Mutating an antibody Fv against ribonuclease P protein component 1

The target was ribonuclease P protein component 1 from the DPANN group: MKHKLSDVLKHEFVGREIEIISCTNPSLVGKKGVVVDETKNTFTIDEKGTFKKVLKSHIIFRTKFQGKVLEIDGKELVFRPEDRIKRR

The starting Fv, numbered sequentially along each chain, was: VH: EVQLVESGGGLVQPGGSLRLSCAASGFTFRTHYMSWVRQAPGKGPEWVANIKPLSRKKHYVDSVKGRFTISRDNAKNSLYLQMNSLRAEDTAVYYCARIDMDLGVFLYWGQGTLVTVSS VL: DIQMTQSPSSLSASVGDRVTVTCRASEFIYNNLNWYQQKPGKAPKVLIYAADNLLSGVPSRFSGSGSGTDFTLTISSLQPEDFATYYCQQFSPRSTTFGQGTKLEIK

All complexes were modeled, and the binding outcomes are predictions drawn from them rather than measurements.

The first variant had lysine in place of VH Arg30, glycine in place of VH Lys57 and valine in place of VL Asn31. Arg30 had formed a salt bridge with target Asp46, Lys57 had grazed Glu82, and Asn31 had touched Met1 and hydrogen-bonded to His3 and Gln66. Predicted recognition equaled that of the starting design, which remained the parent, the design to build on. Lys30 kept the salt bridge. Val31 lost the hydrogen bonds, perhaps offset by a new one from VL Asn32 to target Asp7.

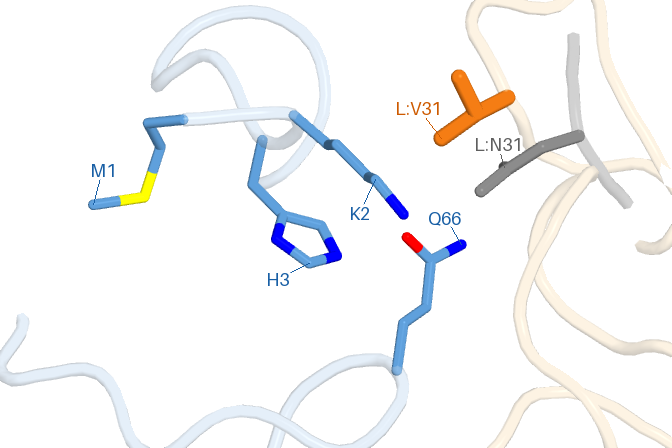
Valine in place of VL Asn31 near target Met1, Lys2, His3 and Gln66, with the old side chain gray, the new one orange and the target blue. These views use one predicted model apiece and draw its polar contacts as dashes; the discussion ignores those that don't recur across predictions.

Next came aspartate in place of VH Met101, a CDR-H3 residue that lay against target Gly15 and hydrogen-bonded through its backbone to Arg16. This variant was predicted to be a much weaker binder than the parent. It could not be placed reliably on the target. Probably a short, charged side chain was a poor substitute for methionine's apolar surface, especially near target Glu12.

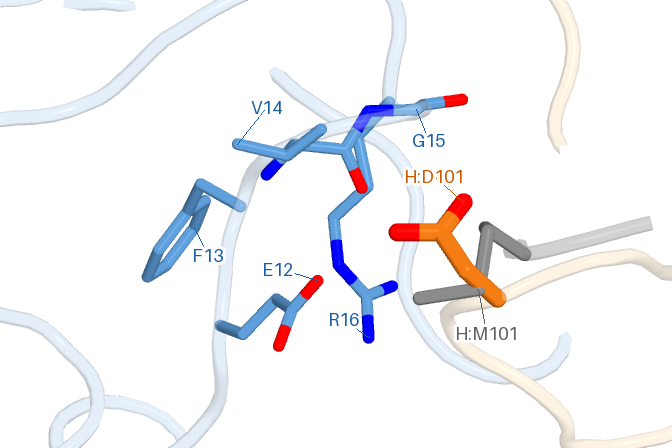
Aspartate in place of VH Met101, laid onto the parent's pose beside target Glu12 to Arg16.

Histidine in place of VH Arg30 changed the CDR-H1 partner of target Asp46. The model gave a hit comparable to the parent, which was retained. His30 hydrogen-bonded to Asp46 and rested against Phe51, suggesting that a full positive charge was dispensable here.

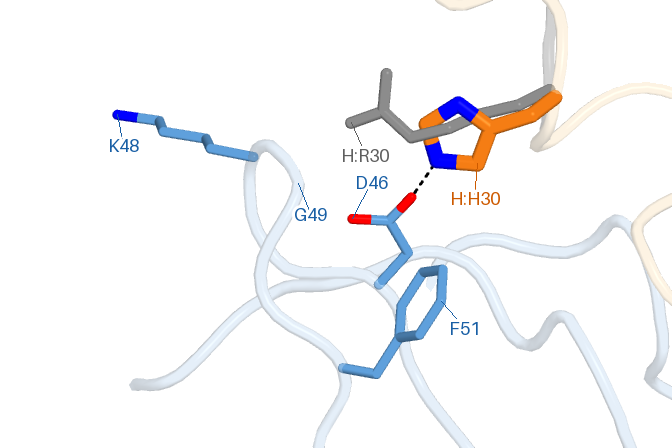
Histidine in place of VH Arg30, with target Asp46, Lys48, Gly49 and Phe51.

The same histidine was then combined with phenylalanine in place of VH Leu103, which had only brushed target Gln66 and Gly67. Predicted recognition was far poorer than the parent's, with no dependable binding geometry. Since histidine alone had been tolerated, Phe103 was the likely cause. Its rigid ring may have crowded CDR-H3.

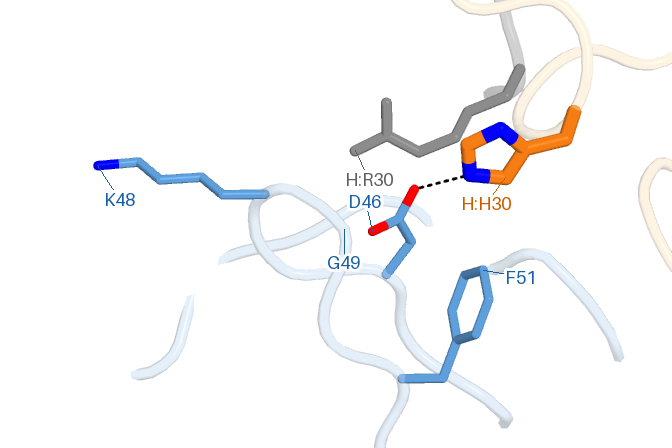
Histidine in place of VH Arg30 in the double variant, near target Asp46 and Phe51.

Another variant carried phenylalanine in place of VH Arg30, threonine in place of VH Met101 and arginine in place of VL Ala50. The old residues had met target Asp46, Gly15 and Arg16, and Gln66, respectively. It was computed to be a far weaker binder, and its placement was uncertain. Removing a salt bridge, shortening the methionine or putting a bulky charge against Gln66 could each have contributed.

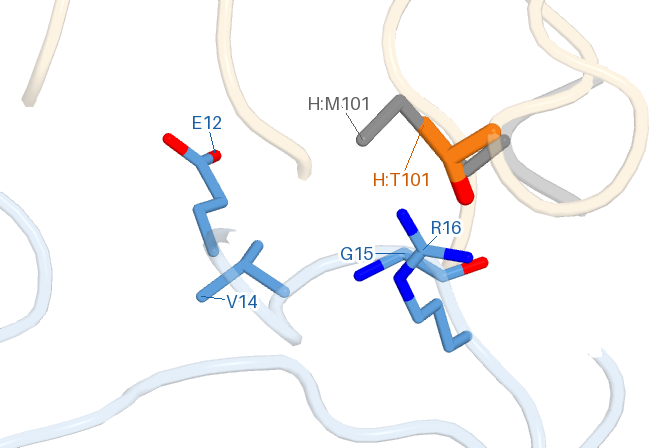
Threonine in place of VH Met101, laid onto the parent's pose near target Glu12, Val14, Gly15 and Arg16.

Glutamate in place of VH Leu54 altered a CDR-H2 residue that nestled against target Val36 and Phe51. The prediction was a much weaker hit, without a trustworthy complex. A carboxylate would be costly to bury on this hydrophobic patch, and nearby target Asp37 and Asp46 probably repelled it.

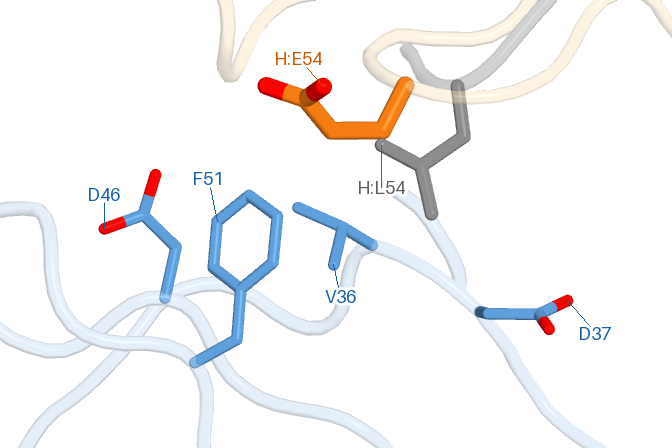
Glutamate in place of VH Leu54, with target Val36, Asp37, Asp46 and Phe51.

Glycine in place of VH Asp102 came with arginine in place of VL Tyr49 and histidine in place of VL Asp52. Asp102 had leaned on target Lys64 and hydrogen-bonded to the backbone of Gln66 and Gly67. Tyr49, in the framework, had lain against Gln66, and Asp52 had skimmed Lys2. Modeled recognition was far poorer, and no clear binding mode emerged. Glycine may have loosened CDR-H3 while the loss of tyrosine uncovered Gln66, but the effects could not be separated.

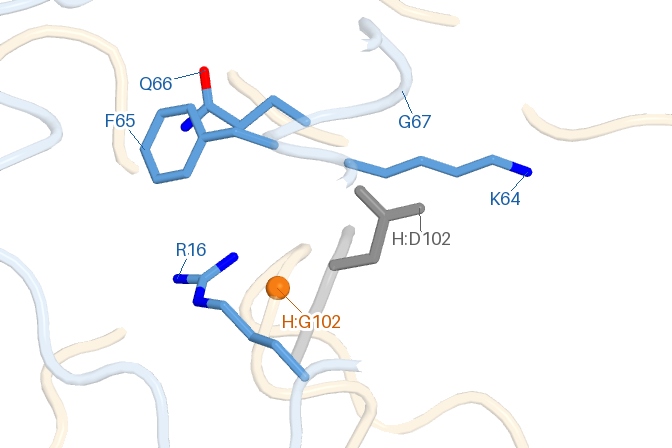
Glycine in place of VH Asp102, laid onto the parent's pose by target Arg16 and Lys64 to Gly67.

Glutamate in place of VH Gly104 added a side chain where there had been no lasting target contact. This variant was predicted to be a stronger binder and became the parent. Glu104 formed a salt bridge with target Arg16 and hydrogen-bonded to His11 and Gln66. Reaching this basic, polar pocket apparently outweighed the loss of a salt bridge between VL Arg94 and target Glu12.

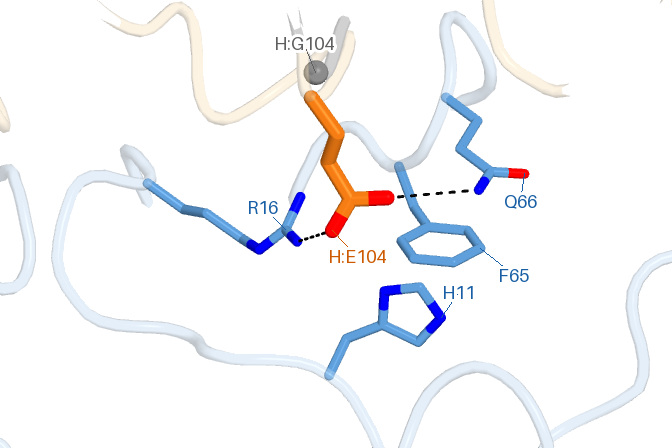
Glutamate in place of VH Gly104, with target His11, Arg16, Phe65 and Gln66.

The following variant had histidine in place of VH Met101, tyrosine in place of VH Glu104 and tyrosine in place of VL Phe91. Met101 had covered target Glu12 and Gly15, Glu104 had paired with Arg16, and Phe91 had just reached Arg88. It was a weaker predicted hit than the parent. The Fv shifted, with His101 against Val14 and Gly15, Tyr104 against His11 and Arg16, and Tyr91 hydrogen-bonded to Glu12. These contacts seemingly did not repay the lost salt bridges of Glu104 and VH Lys52, or the reduced VL contact with Gln66.

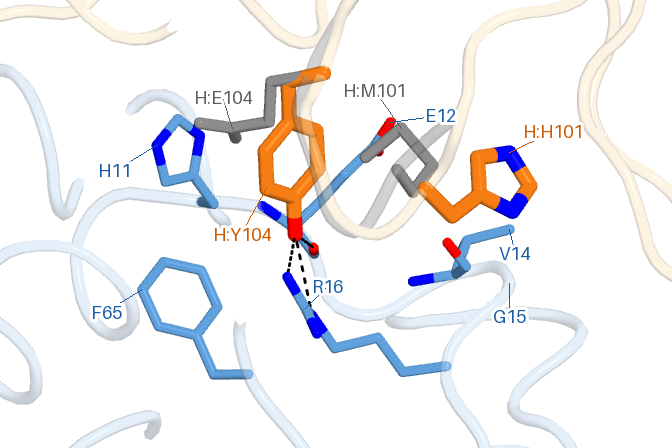
Tyrosine in place of VH Glu104 and histidine in place of VH Met101, with the parent laid onto the new pose near target His11, Glu12 and Arg16.

Leucine in place of VL Tyr49 was paired with methionine in place of VL Phe91, replacing one ring that rested on target Gln66 and another at the fringe of Arg88. Recognition was predicted to be far poorer, and the model found no convincing complex. Such modest contacts hardly explained this, though the rings may have supported CDR-H3 where VH meets VL.

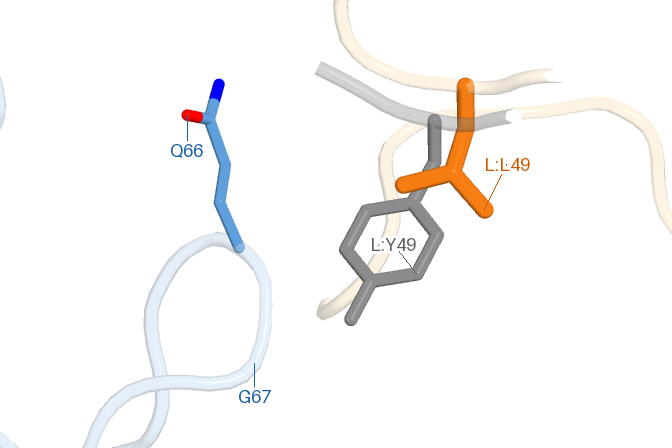
Leucine in place of VL Tyr49, with target Gln66 and Gly67.

Aspartate in place of VH Tyr33 accompanied glutamate in place of VH Leu54. The tyrosine had covered target Glu12 and Val14, and the leucine Val36 and Phe51. This was a much weaker binder in the prediction, with no settled orientation. Glu54 had been damaging alone, so the effect of Asp33 was unknown, although an acid facing Glu12 seemed unfavorable.

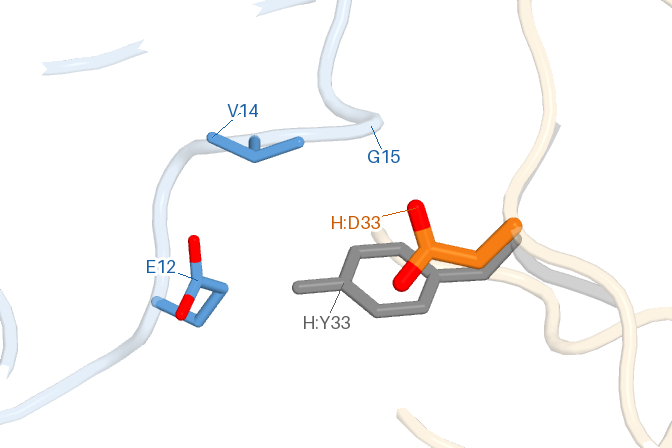
Aspartate in place of VH Tyr33, laid onto the parent's pose near target Glu12, Val14 and Gly15.

Tryptophan in place of VH Tyr33 was tried with asparagine in place of VH Asp102, changing the ring over target Glu12 and Val14 and the residue running along Lys64, Gln66 and Gly67. The result was a far stronger predicted hit, and it became the parent. Trp33 kept the ring contacts and added a hydrogen bond to the Val14 backbone. Asn102 preserved the backbone pairing with Gln66 and bonded to the main chain of both Gln66 and Gly67. VL Arg94 regained its salt bridge to Glu12 as VH Lys52 lost its own. Both new side chains can donate hydrogen bonds to backbone carbonyls, a plausible advantage, but neither was tested alone.

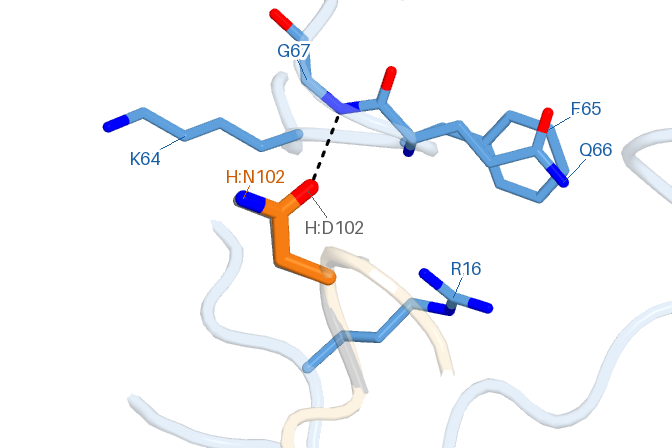
Asparagine in place of VH Asp102, with target Arg16 and Lys64 to Gly67.

Then came threonine in place of VH Lys52, isoleucine in place of VH Val105 and phenylalanine in place of VL Tyr30. Lys52 had touched target Val14, Tyr30 had touched Arg88, and Val105 had made no persistent contact. Predicted recognition improved, and all these mutations passed into the new parent. Phe30 lay against target His3, and VL Asn32 hydrogen-bonded to His3 and Gln66, while Thr52 and Ile105 stayed clear of the target. CDR-L1 may have been better seated, but some contacts were lost elsewhere and no single mutation could be credited.

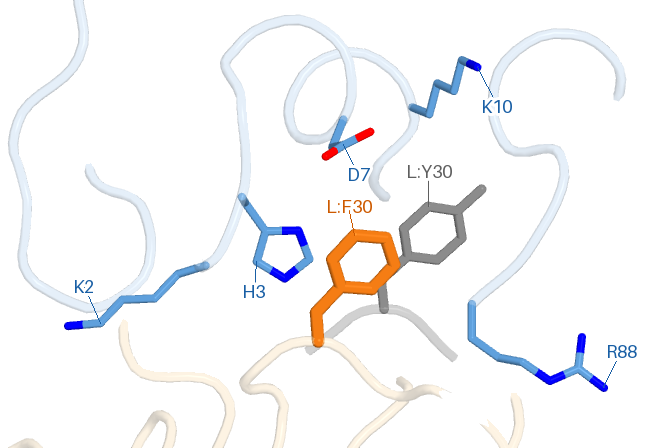
Phenylalanine in place of VL Tyr30, with target Lys2, His3, Asp7, Lys10 and Arg88.

A further variant had lysine in place of VH Arg30, methionine in place of VH Leu54 and lysine in place of VL Tyr49. Arg30 had paired with target Asp46, Leu54 had sat on Val36 and Phe51, and Tyr49 now only grazed Gln66 and Gly67. It was modeled as a far weaker binder. Met54 still covered the hydrophobic patch, but Lys30 left Asp46 for Gly49 and Phe51, and Lys49 held no contact. VH Asn102 also let go of target Lys64, Gln66 and Gly67, which may have been the costliest change.

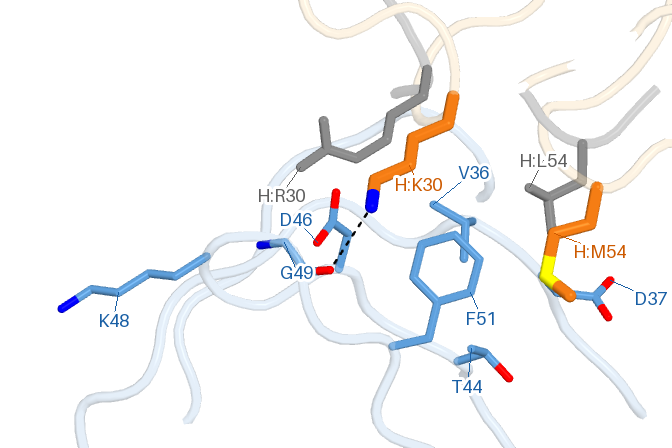
Methionine in place of VH Leu54 and lysine in place of VH Arg30, near target Val36, Asp37, Asp46, Gly49 and Phe51.

Leucine in place of VH Thr31 came with glutamine in place of both VL Asn32 and VL Ala50. Thr31 had touched target Val34 and Asp46, Asn32 had bonded to His3 and Gln66, and Ala50 had abutted Gln66. The model gave a much weaker hit. Leu31 and Gln50 kept their predecessors' partners, but Gln32 switched to His11, and VH Asn102 again lost its hold. The longer side chains may have crowded Gln66 and pushed CDR-H3 away.

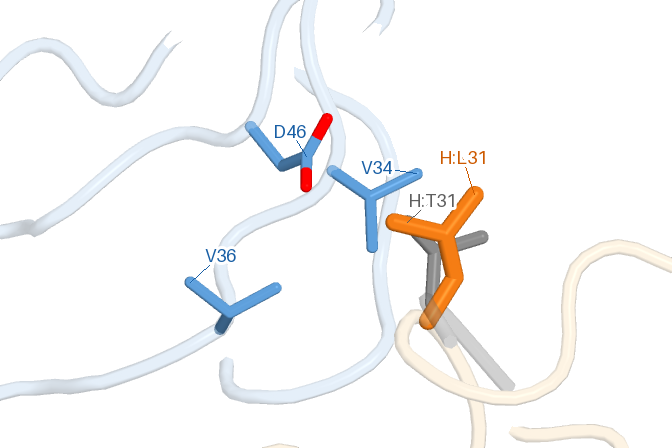
Leucine in place of VH Thr31, with target Val34, Val36 and Asp46.

Leucine in place of VL Phe30 replaced the ring lying against target His3. Predicted recognition matched that of the parent, which was kept. Leu30 touched both His3 and Asp7, while VL Asn32 lost its bond to His3. An aromatic ring was apparently unnecessary here.

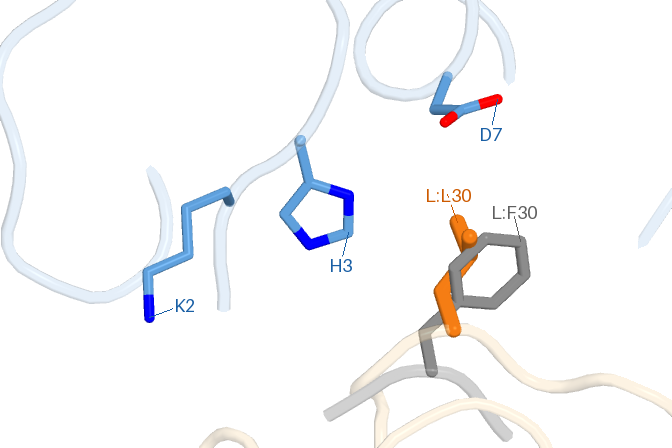
Leucine in place of VL Phe30, with target Lys2, His3 and Asp7.

The best design overall carried VH Trp33, Thr52, Asn102, Glu104 and Ile105, together with VL Phe30. Its interface was modeled with confidence, and it was predicted to bind far better than the starting Fv: VH: EVQLVESGGGLVQPGGSLRLSCAASGFTFRTHWMSWVRQAPGKGPEWVANITPLSRKKHYVDSVKGRFTISRDNAKNSLYLQMNSLRAEDTAVYYCARIDMNLEIFLYWGQGTLVTVSS VL: DIQMTQSPSSLSASVGDRVTVTCRASEFIFNNLNWYQQKPGKAPKVLIYAADNLLSGVPSRFSGSGSGTDFTLTISSLQPEDFATYYCQQFSPRSTTFGQGTKLEIK

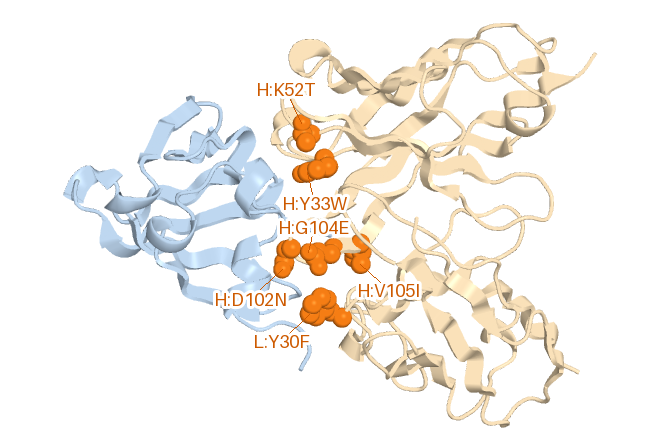
The final complex, with the target pale blue, the Fv pale orange and the side chains that differ from the start as orange spheres.

Taken together, the predictions favored a CDR-H3 with methionine at VH 101 over target Gly15, asparagine at VH 102 along the Gln66 and Gly67 backbone, and glutamate at VH 104 facing Arg16. They also favored a large ring at VH 33 by target Glu12 and Val14, although tryptophan's benefit was seen only together with Asn102. VH 54 suited a hydrophobic side chain on target Val36 and Phe51, flanked by VH Arg30 and Arg56 pairing with target Asp46 and Asp37. Around target Gln66, the small VL Asn32 and Ala50 appeared worth keeping.

There was some latitude at VH 30, which accepted histidine, and at VL 30, which accepted leucine. The predictions argued against acids at VH 54 or 101, phenylalanine at VH 103, and changes that pulled Asn102 off the target backbone. Every variant lacking VL Tyr49 also fared far worse, though always alongside other mutations.